Side-chain swaps in a nanobody against barstar

The target is a barstar from Catenulispora, a member of the family known for inhibiting the ribonuclease barnase. The site is a mostly helical patch, where aromatic and aliphatic side chains lie next to acidic ones.

Target sequence: MTALAHVLGETGPGVHIWNSDRSAAEIRAEAAEIGWRCVVVDCSRVHDKPQFLEECERSYRFPAYFGHNWDALADCLADLQWLPPPTPGSGGGILTVVEDSNTFAFADLDAYSIALEVWEEAAEAWRRIGVPFTVLLRPGE

Starting nanobody sequence: QLQLVESGGGLVQAGGSMRLSCAASRNFDSIEMGWHRQAPGKQRELVAKIVNGELIYADSVKGRFTISRDNTKNTVYLQMNSLKVEDTAVYYCAAFDSRDGKAYWGQGTQVTVSS

Modelled complex:
């Protein structure tokens, strides 16, 4: 079983597919061990843009001023100061695990395409300040 | 690089038929291929797709359009019968590649249905 730290080192920041049998709970625990914040975005019931934005609001714990549009998502993803690190003072990156990404892609390919672009943009924003921001897509069935 | 190559668009009279084709420039592991369309002043909308062998159609085209796929050629077809003026749009081929998790879009082909 390849350690999460090694996986993140091999993929680098940005959006990638990850075919692993690990549970979301296992991934969260491994991320905490290496000082990374970990967010799980569950796309199993995401069929369009509004549902995706709502799921992101829940998963990333966006503050009440979240505007429920692509620009607001980009702004919030570049901020995330309300998400504490798993250990005070840890300096790891930010990991997003997307469950059942195929469900979203199959339901609304246009919105899915934009979501990936927004995640890549967020990764670039974090890279400029030296923080790895990685999104791992788990396709599902 | 991967490209989707559309063919078959053009002008047709209402009530007529037309067949669109979309071929991938190389083989790839795809679990969805299909057609979307965009009429002037409207958002792009799904027309028909094949997802893991299941055929899905927009309500507006059910019974008139037929989607099919030749897996040996990574080609999807759209047979359009009983065409209406409302079917006038740019038709886009789309594919979802399971290997990289990305959507691929063709450049579009114009279908114009004259009354």
């Amino acid at each position: 079983m390849t350690a999460l730290a090694h996986v993140l080192g091999e993929t680098g920041p940005g959006v990638h597919i990850w075919n692993s049998d690990r549970s979301a709970a296992e991934i969260r625990a491994e991320a905490a061990e290496i000082g990374w914040r970990c967010v799980v975005v569950d796309c199993s019931r995401v069929h369009d843009k509004p549902q995706f934005l709502e799921e992101c609001e829940r998963s990333y714990r966006f503050p009440a001023y979240f505007g429920h549009n692509w620009d607001a998502l980009a702004d919030c993803l570049a901020d995330l100061q309300w998400l504490p690190p798993p250990t005070p003072g840890s300096g790891g990156g930010i990991l997003t695990v997307v469950e059942d990404s195929n469900t979203f892609a199959f339901a609304d390919l246009d919105a899915y395409s934009i979501a990936l672009e927004v995640w890549e943009e967020a990764a670039e924003a974090w890279r400029r300040i030296g923080v790895p921001f990685t999104v791992l897509l788990r396709p599902g069935e | 690089q991967l490209q989707l190559v559309e063919s078959g668009g053009g002008l047709v009279q209402a009530g007529g038929s037309m067949r669109l084709s979309c071929a991938a420039s190389r083989n790839f592991d795809s679990i969805e291929m299909g057609w979307h369309r965009q009429a002037p002043g409207k958002q792009r909308e799904l027309v028909a797709k094949i997802v893991n062998g299941e055929l899905i159609y927009a309500d507006s085209v059910k019974g008139r359009f037929t989607i099919s796929r030749d897996n040996t050629k990574n080609t999807v077809y759209l047979q359009m019968n009983s065409l209406k003026v409302e079917d006038t749009a740019v038709y886009y081929c789309a594919a979802f590649d399971s290997r990289d998790g990305k959507a691929y879009w063709g450049q579009g082909t114009q279908v114009t249905v004259s009354s």

Residues are numbered consecutively along each chain, without an antibody numbering scheme. At the outset, the binder's three CDR loops gather around target F106, CDR3 also reaches target L109 and Y112, and framework residue R44 forms a salt bridge with target D110. Every structure and outcome here is computed, and none comes from an assay. Each step makes one or more swaps in the working design, the best binder so far, and is judged against it.

We begin with N52Y/F96L. Binder N52, in CDR2, only grazes target F106, while F96, in CDR3, rests against target N102, A105, F106, L109 and Y112. Predicted affinity falls, and the variant cannot be placed reliably on the target. Either the larger tyrosine or the smaller leucine could be responsible, and we keep the starting design.

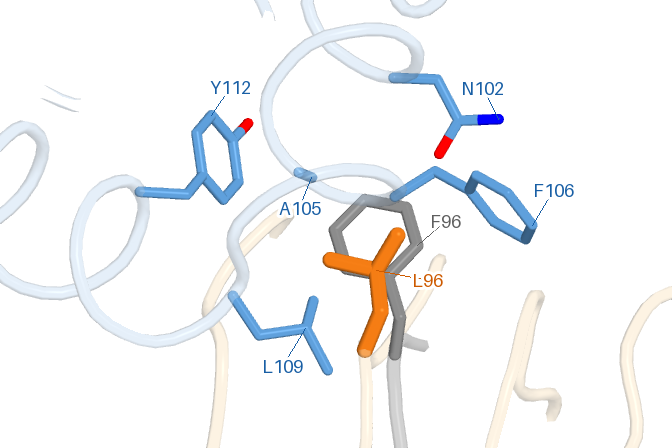
The F96L swap near target N102, A105, F106, L109 and Y112, with the old side chain gray, the new one orange and target residues blue. In every panel, a dashed line is a polar contact in that particular model; a bond that most other predictions lack is treated as absent in the text.

Next is I31N, in CDR1, where the isoleucine leans on the ring of target F106. This swap is expected to reduce affinity sharply. No dependable complex emerges, but a reasonable inference is that a polar amide replaces the hydrophobic contact poorly, at least with these neighbors around it.

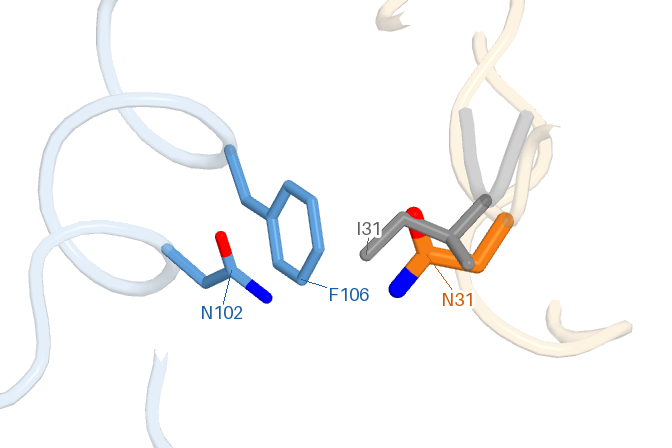
I31N laid onto the working design's pose, beside target N102 and F106.

I31N/R99S pairs that same change at target F106 with a swap in CDR3, where the arginine just brushes target I17. The result is a much poorer predicted binder, again with an uncertain position. Trimming the arginine to serine evidently does not make up for the asparagine here.

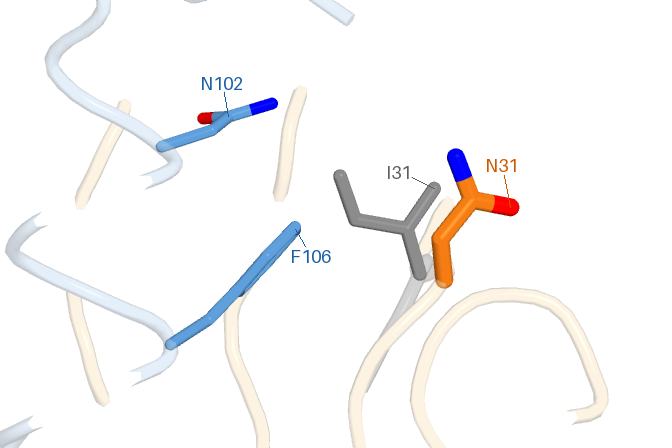
I31N from this pair, overlaid on the earlier pose with target N102 and F106.

Now consider K49Y/R99F. In CDR2, K49 hydrogen bonds to the backbone of target F106, and R99 has its glancing contact with target I17. Together the swaps are predicted to diminish binding greatly, leaving the new contacts unknown. A rigid tyrosine may be unable to reach the backbone as a flexible lysine does, though the phenylalanine could also contribute.

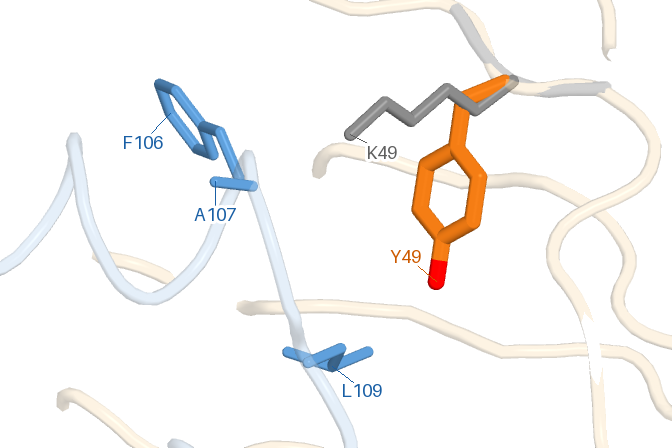
K49Y superimposed on the earlier pose, near target F106, A107 and L109.

The step D100I/G101L/A103V lies wholly in CDR3. Binder D100 skims target I17, the backbone of G101 hydrogen bonds to target Y112, and A103 sits against target L109. Predicted affinity falls steeply, and no clear binding arrangement appears. Glycine permits tight turns and close approaches, so leucine might distort the loop, but three simultaneous swaps leave the cause open.

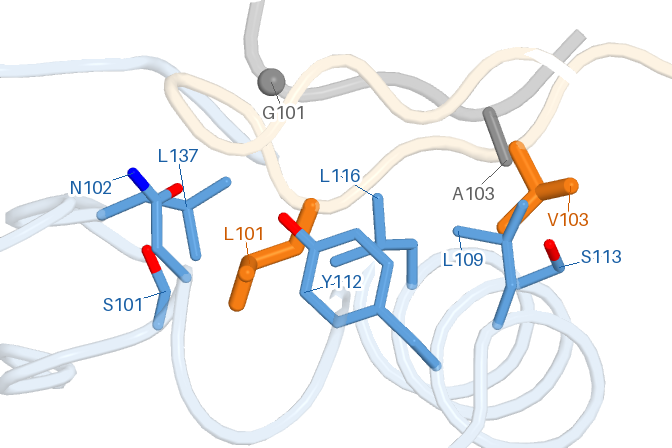
G101L and A103V set onto the earlier pose, among target residues including L109, Y112, S113 and L116.

With V51K/A95S, we change a CDR2 valine that lies against target F106 and a CDR3 alanine at the edge of target L109. The pair is expected to reduce affinity substantially. The modelled placement is unreliable, so we can only suspect that a charged lysine is a poor substitute for valine beside the ring.

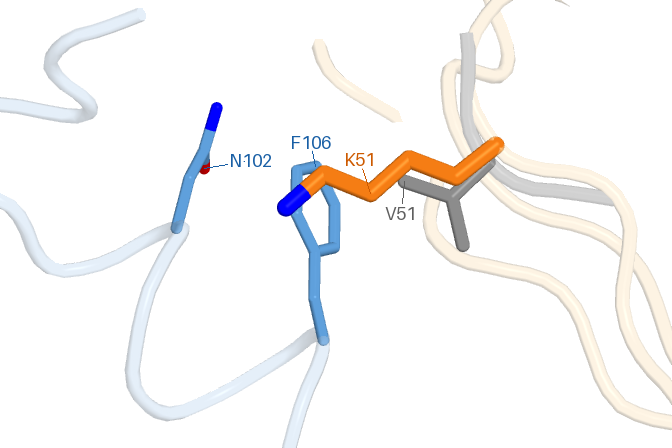
V51K overlaid on the earlier pose, next to target N102 and F106.

E32L/K49P/D100G involves all three loops. Binder E32, in CDR1, contacts target F106, K49 bonds to that residue's backbone, and D100 lightly touches target I17. This is a far poorer predicted binder, without a settled position on the target. Proline cannot donate lysine's hydrogen bond and may bend CDR2, which is one plausible explanation among several.

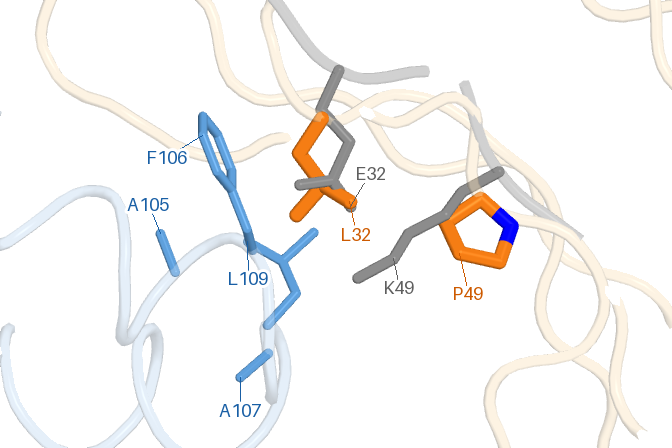
E32L and K49P laid onto the earlier pose, with target A105, F106, A107 and L109.

The next swap is A103P, at the CDR3 alanine whose only partner is target L109. Predicted affinity rises sharply, and this becomes the working design. The proline keeps that contact and adds target Y112, S113 and L116, while binder R44 settles against target D110. Its ring probably fills a hollow along the helix, and it may also stiffen the loop in a suitable shape.

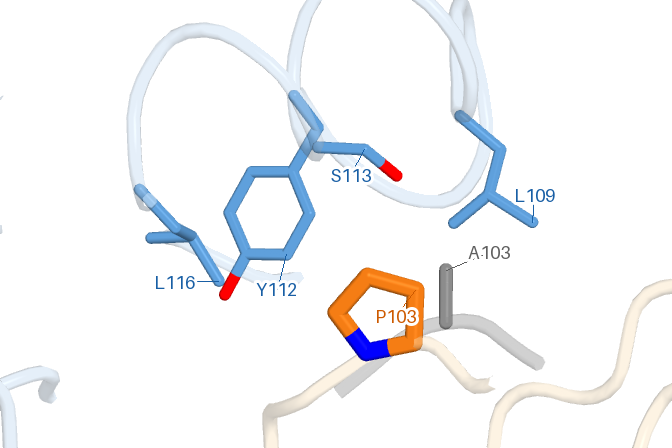
A103P beside target L109, Y112, S113 and L116.

On that background comes G101W, replacing the glycine whose backbone bonds to target Y112. The swap is predicted to diminish binding severely. Tryptophan lies against target N102 and P139, and binder I31 gains contact with target F106, but the hydrogen bond is gone. The added surface apparently cannot repay the loss of glycine's close approach.

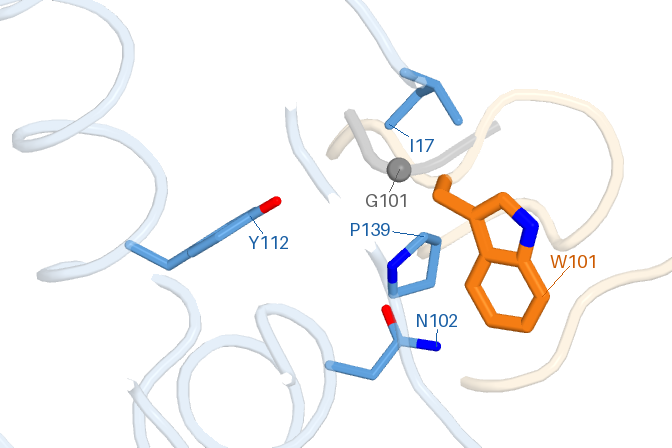
G101W with target I17, N102, Y112 and P139.

K102R/P103A alters two CDR3 neighbors. The lysine hydrogen bonds to the backbone of target V15, and the proline covers target L109, Y112, S113 and L116. Predicted affinity falls a long way. Arginine keeps the backbone bond and adds a salt bridge to target E120, but alanine reaches only target L109, and framework residue H36 loses a hydrogen bond to target D110. Given what A103P did alone, removing the proline is the likely cause.

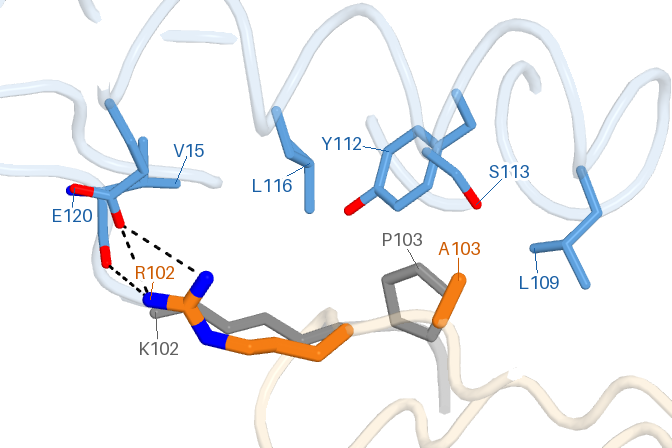
P103A and K102R near target V15, L109, Y112, S113, L116 and E120.

In F96L/K102R, the same lysine at target V15 changes along with the phenylalanine spanning target N102, A105, F106, L109 and Y112. This combination is expected to enhance affinity, and both swaps are carried forward. Leucine retains target A105, F106 and L109, arginine again bonds to target V15 and E120, and binder I31, E32 and V51 gain contact with target F106. The salt bridge may help, and the smaller leucine may let the loops close in, but neither swap is tested alone.

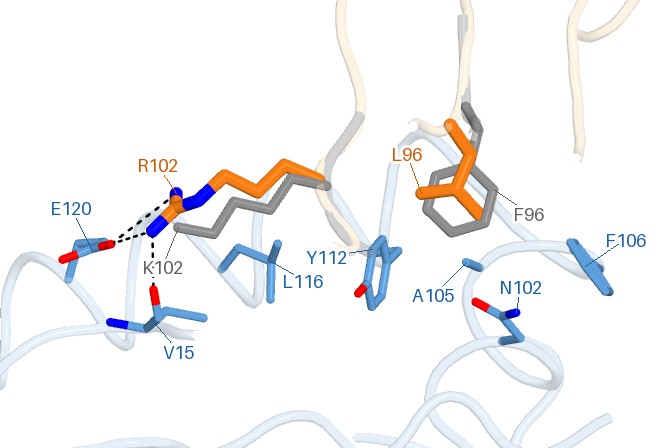
F96L and K102R among target residues including V15, A105, F106 and E120.

We turn to N52H/L96G/R99K. Binder L96 nestles against target A105, F106 and L109, whereas N52 and R99 only graze target F106 and I17, respectively. The variant is a much poorer predicted binder, and its contacts cannot be assigned. Glycine is the natural suspect, since it removes a central hydrophobic side chain and loosens the backbone.

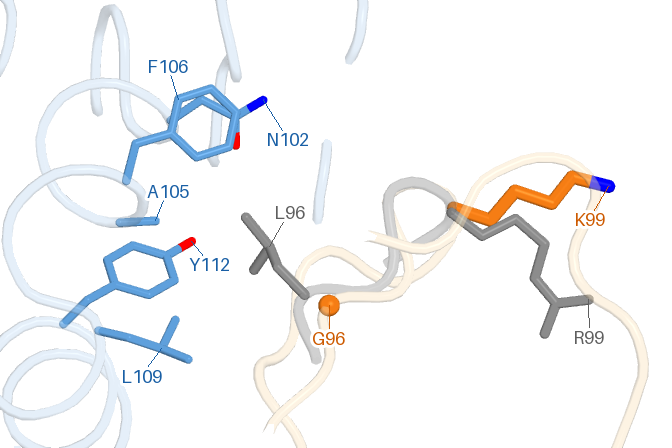
L96G and R99K superimposed on the earlier pose, with target N102, A105, F106, L109 and Y112.

L96K/R99W/D100F changes that same leucine and two peripheral CDR3 residues, both brushing target I17, with binder D100 also near target L137. These swaps are expected to reduce affinity greatly, and they yield no trustworthy complex. Burying a lysine in the hydrophobic patch would probably be costly, and two new aromatic rings might also reshape the loop.

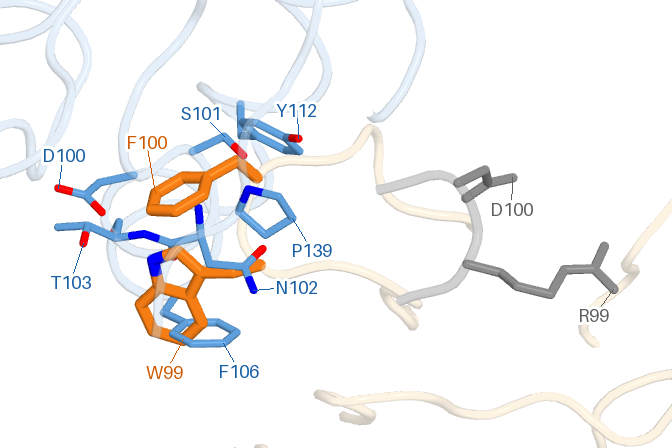
Binder swaps D100F and R99W set onto the earlier pose, near target residues including N102, F106, Y112 and P139.

Then comes V51Y, at the CDR2 valine touching target F106. Predicted affinity is essentially unchanged, so the working design keeps valine. Tyrosine still meets the target ring, and binder K49 and I56 gain contact with it while I31, E32 and L96 lose theirs. This looks like an even trade between two ways of surrounding one side chain.

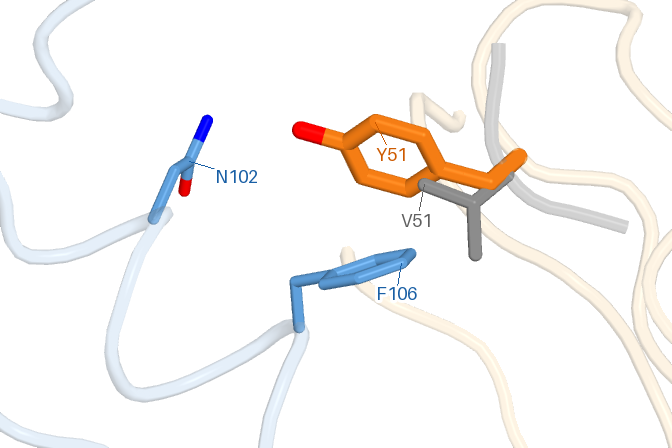
V51Y beside target N102 and F106.

Take N52W/R102H/P103M next. Binder N52 skims target F106, R102 bonds to target V15 and E120, and P103 rests on target L109, Y112 and S113. The set is predicted to diminish binding heavily, with no convincing placement. Histidine is shorter than arginine and mostly uncharged, and methionine lacks proline's rigidity, so both CDR3 contacts may suffer, quite apart from any effect of the tryptophan.

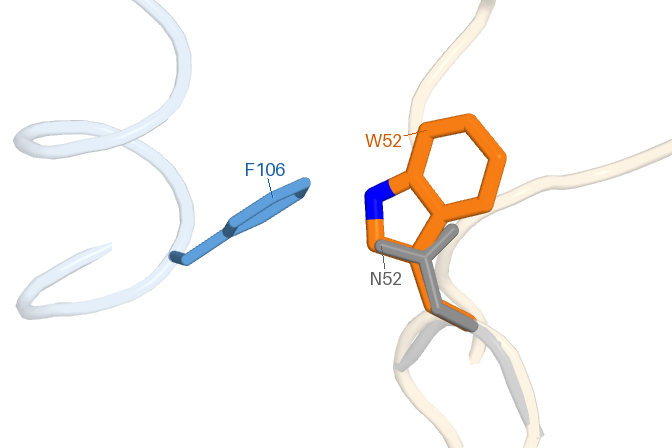
N52W overlaid on the earlier pose, next to target F106.

I31N/E32Y/R99S changes both CDR1 residues lying against target F106, plus the arginine at the fringe of target I17. It gives a better predicted binder, and all three swaps enter the working design. Binder N31 still contacts target F106, Y32 spans target F106 and L109, and S99 remains marginal. Tyrosine plausibly suits this hydrophobic surface better than glutamate does. Recall that I31N/R99S sharply lowered predicted affinity earlier. The tyrosine may explain the reversal, but CDR3 has also changed since then, so it cannot take sole credit.

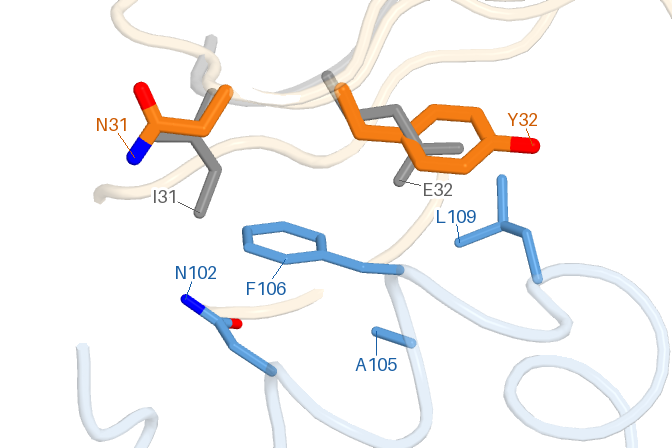
E32Y and I31N with target N102, A105, F106 and L109.

In Y32L/V51R/P103A, the outgoing tyrosine touches target F106 and L109, the valine touches F106, and the proline touches L109, Y112 and S113. Predicted affinity falls markedly. Leucine and arginine keep their predecessors' partners, but alanine retains only target L109. At target D110, binder H36 loses its hydrogen bond and R44 its close packing. The resemblance to the previous P103A variant points toward the proline, though the other swaps may add to the loss.

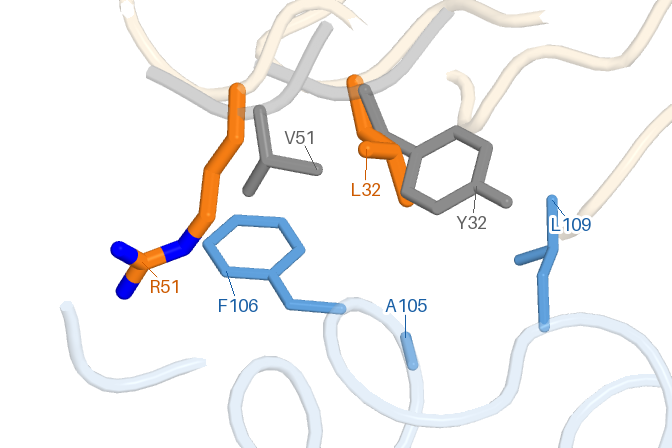
Y32L and V51R near target A105, F106 and L109.

P103N changes only that proline, seated on target L109, Y112 and S113. The swap is expected to reduce affinity by a wide margin. Asparagine contacts target L109 and S113, even hydrogen bonding to the serine, but it misses Y112. Binder R44 and L96 also lose their packing against target D110 and L109, respectively. Proline's shape seems to matter more here than an extra polar bond.

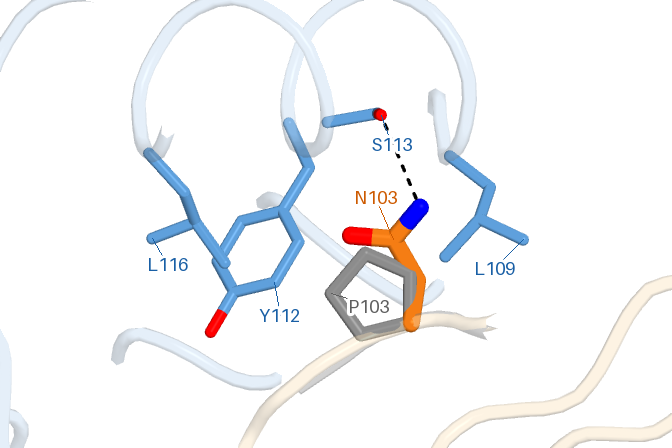
P103N beside target L109, Y112, S113 and L116.

The best design overall therefore carries I31N/E32Y/F96L/R99S/K102R/A103P, and it is a far better predicted binder than the starting nanobody.

Final sequence: QLQLVESGGGLVQAGGSMRLSCAASRNFDSNYMGWHRQAPGKQRELVAKIVNGELIYADSVKGRFTISRDNTKNTVYLQMNSLKVEDTAVYYCAALDSSDGRPYWGQGTQVTVSS

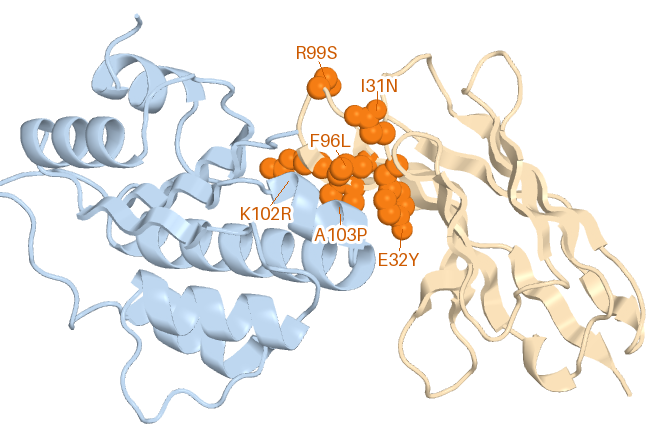
The whole final complex, with the target pale blue, the binder pale orange and the side chains that differ from the start as orange spheres.

So what does this target want? The predictions favor a largely hydrophobic enclosure around target F106 and L109, built from tyrosine at binder position 32, leucine at 96 and valine at 51, where tyrosine does about as well. In CDR3 they favor proline at 103 against the target helix, the clearest single gain, and glycine at 101, whose backbone bonds to target Y112.

Around that core, the favored design keeps polar side chains with specific partners. Binder K49 bonds to the backbone of target F106 and A107, and R102 reaches target V15 and E120. The framework contributes too, with H36 and R44 holding target D110, and W105 lying on target L109 and D110 while bonding to S113.

The predictions argue against a bulky residue at binder position 101 and against giving up the proline at 103, even for a new hydrogen bond. Less certainly, because these swaps come in groups, they disfavor replacing K49, putting a positive charge at 51 or 96, and shrinking 96 to glycine. Asparagine at 31 depends on context: it is strongly disfavored in the starting design and is accommodated only alongside Y32 and the revised CDR3.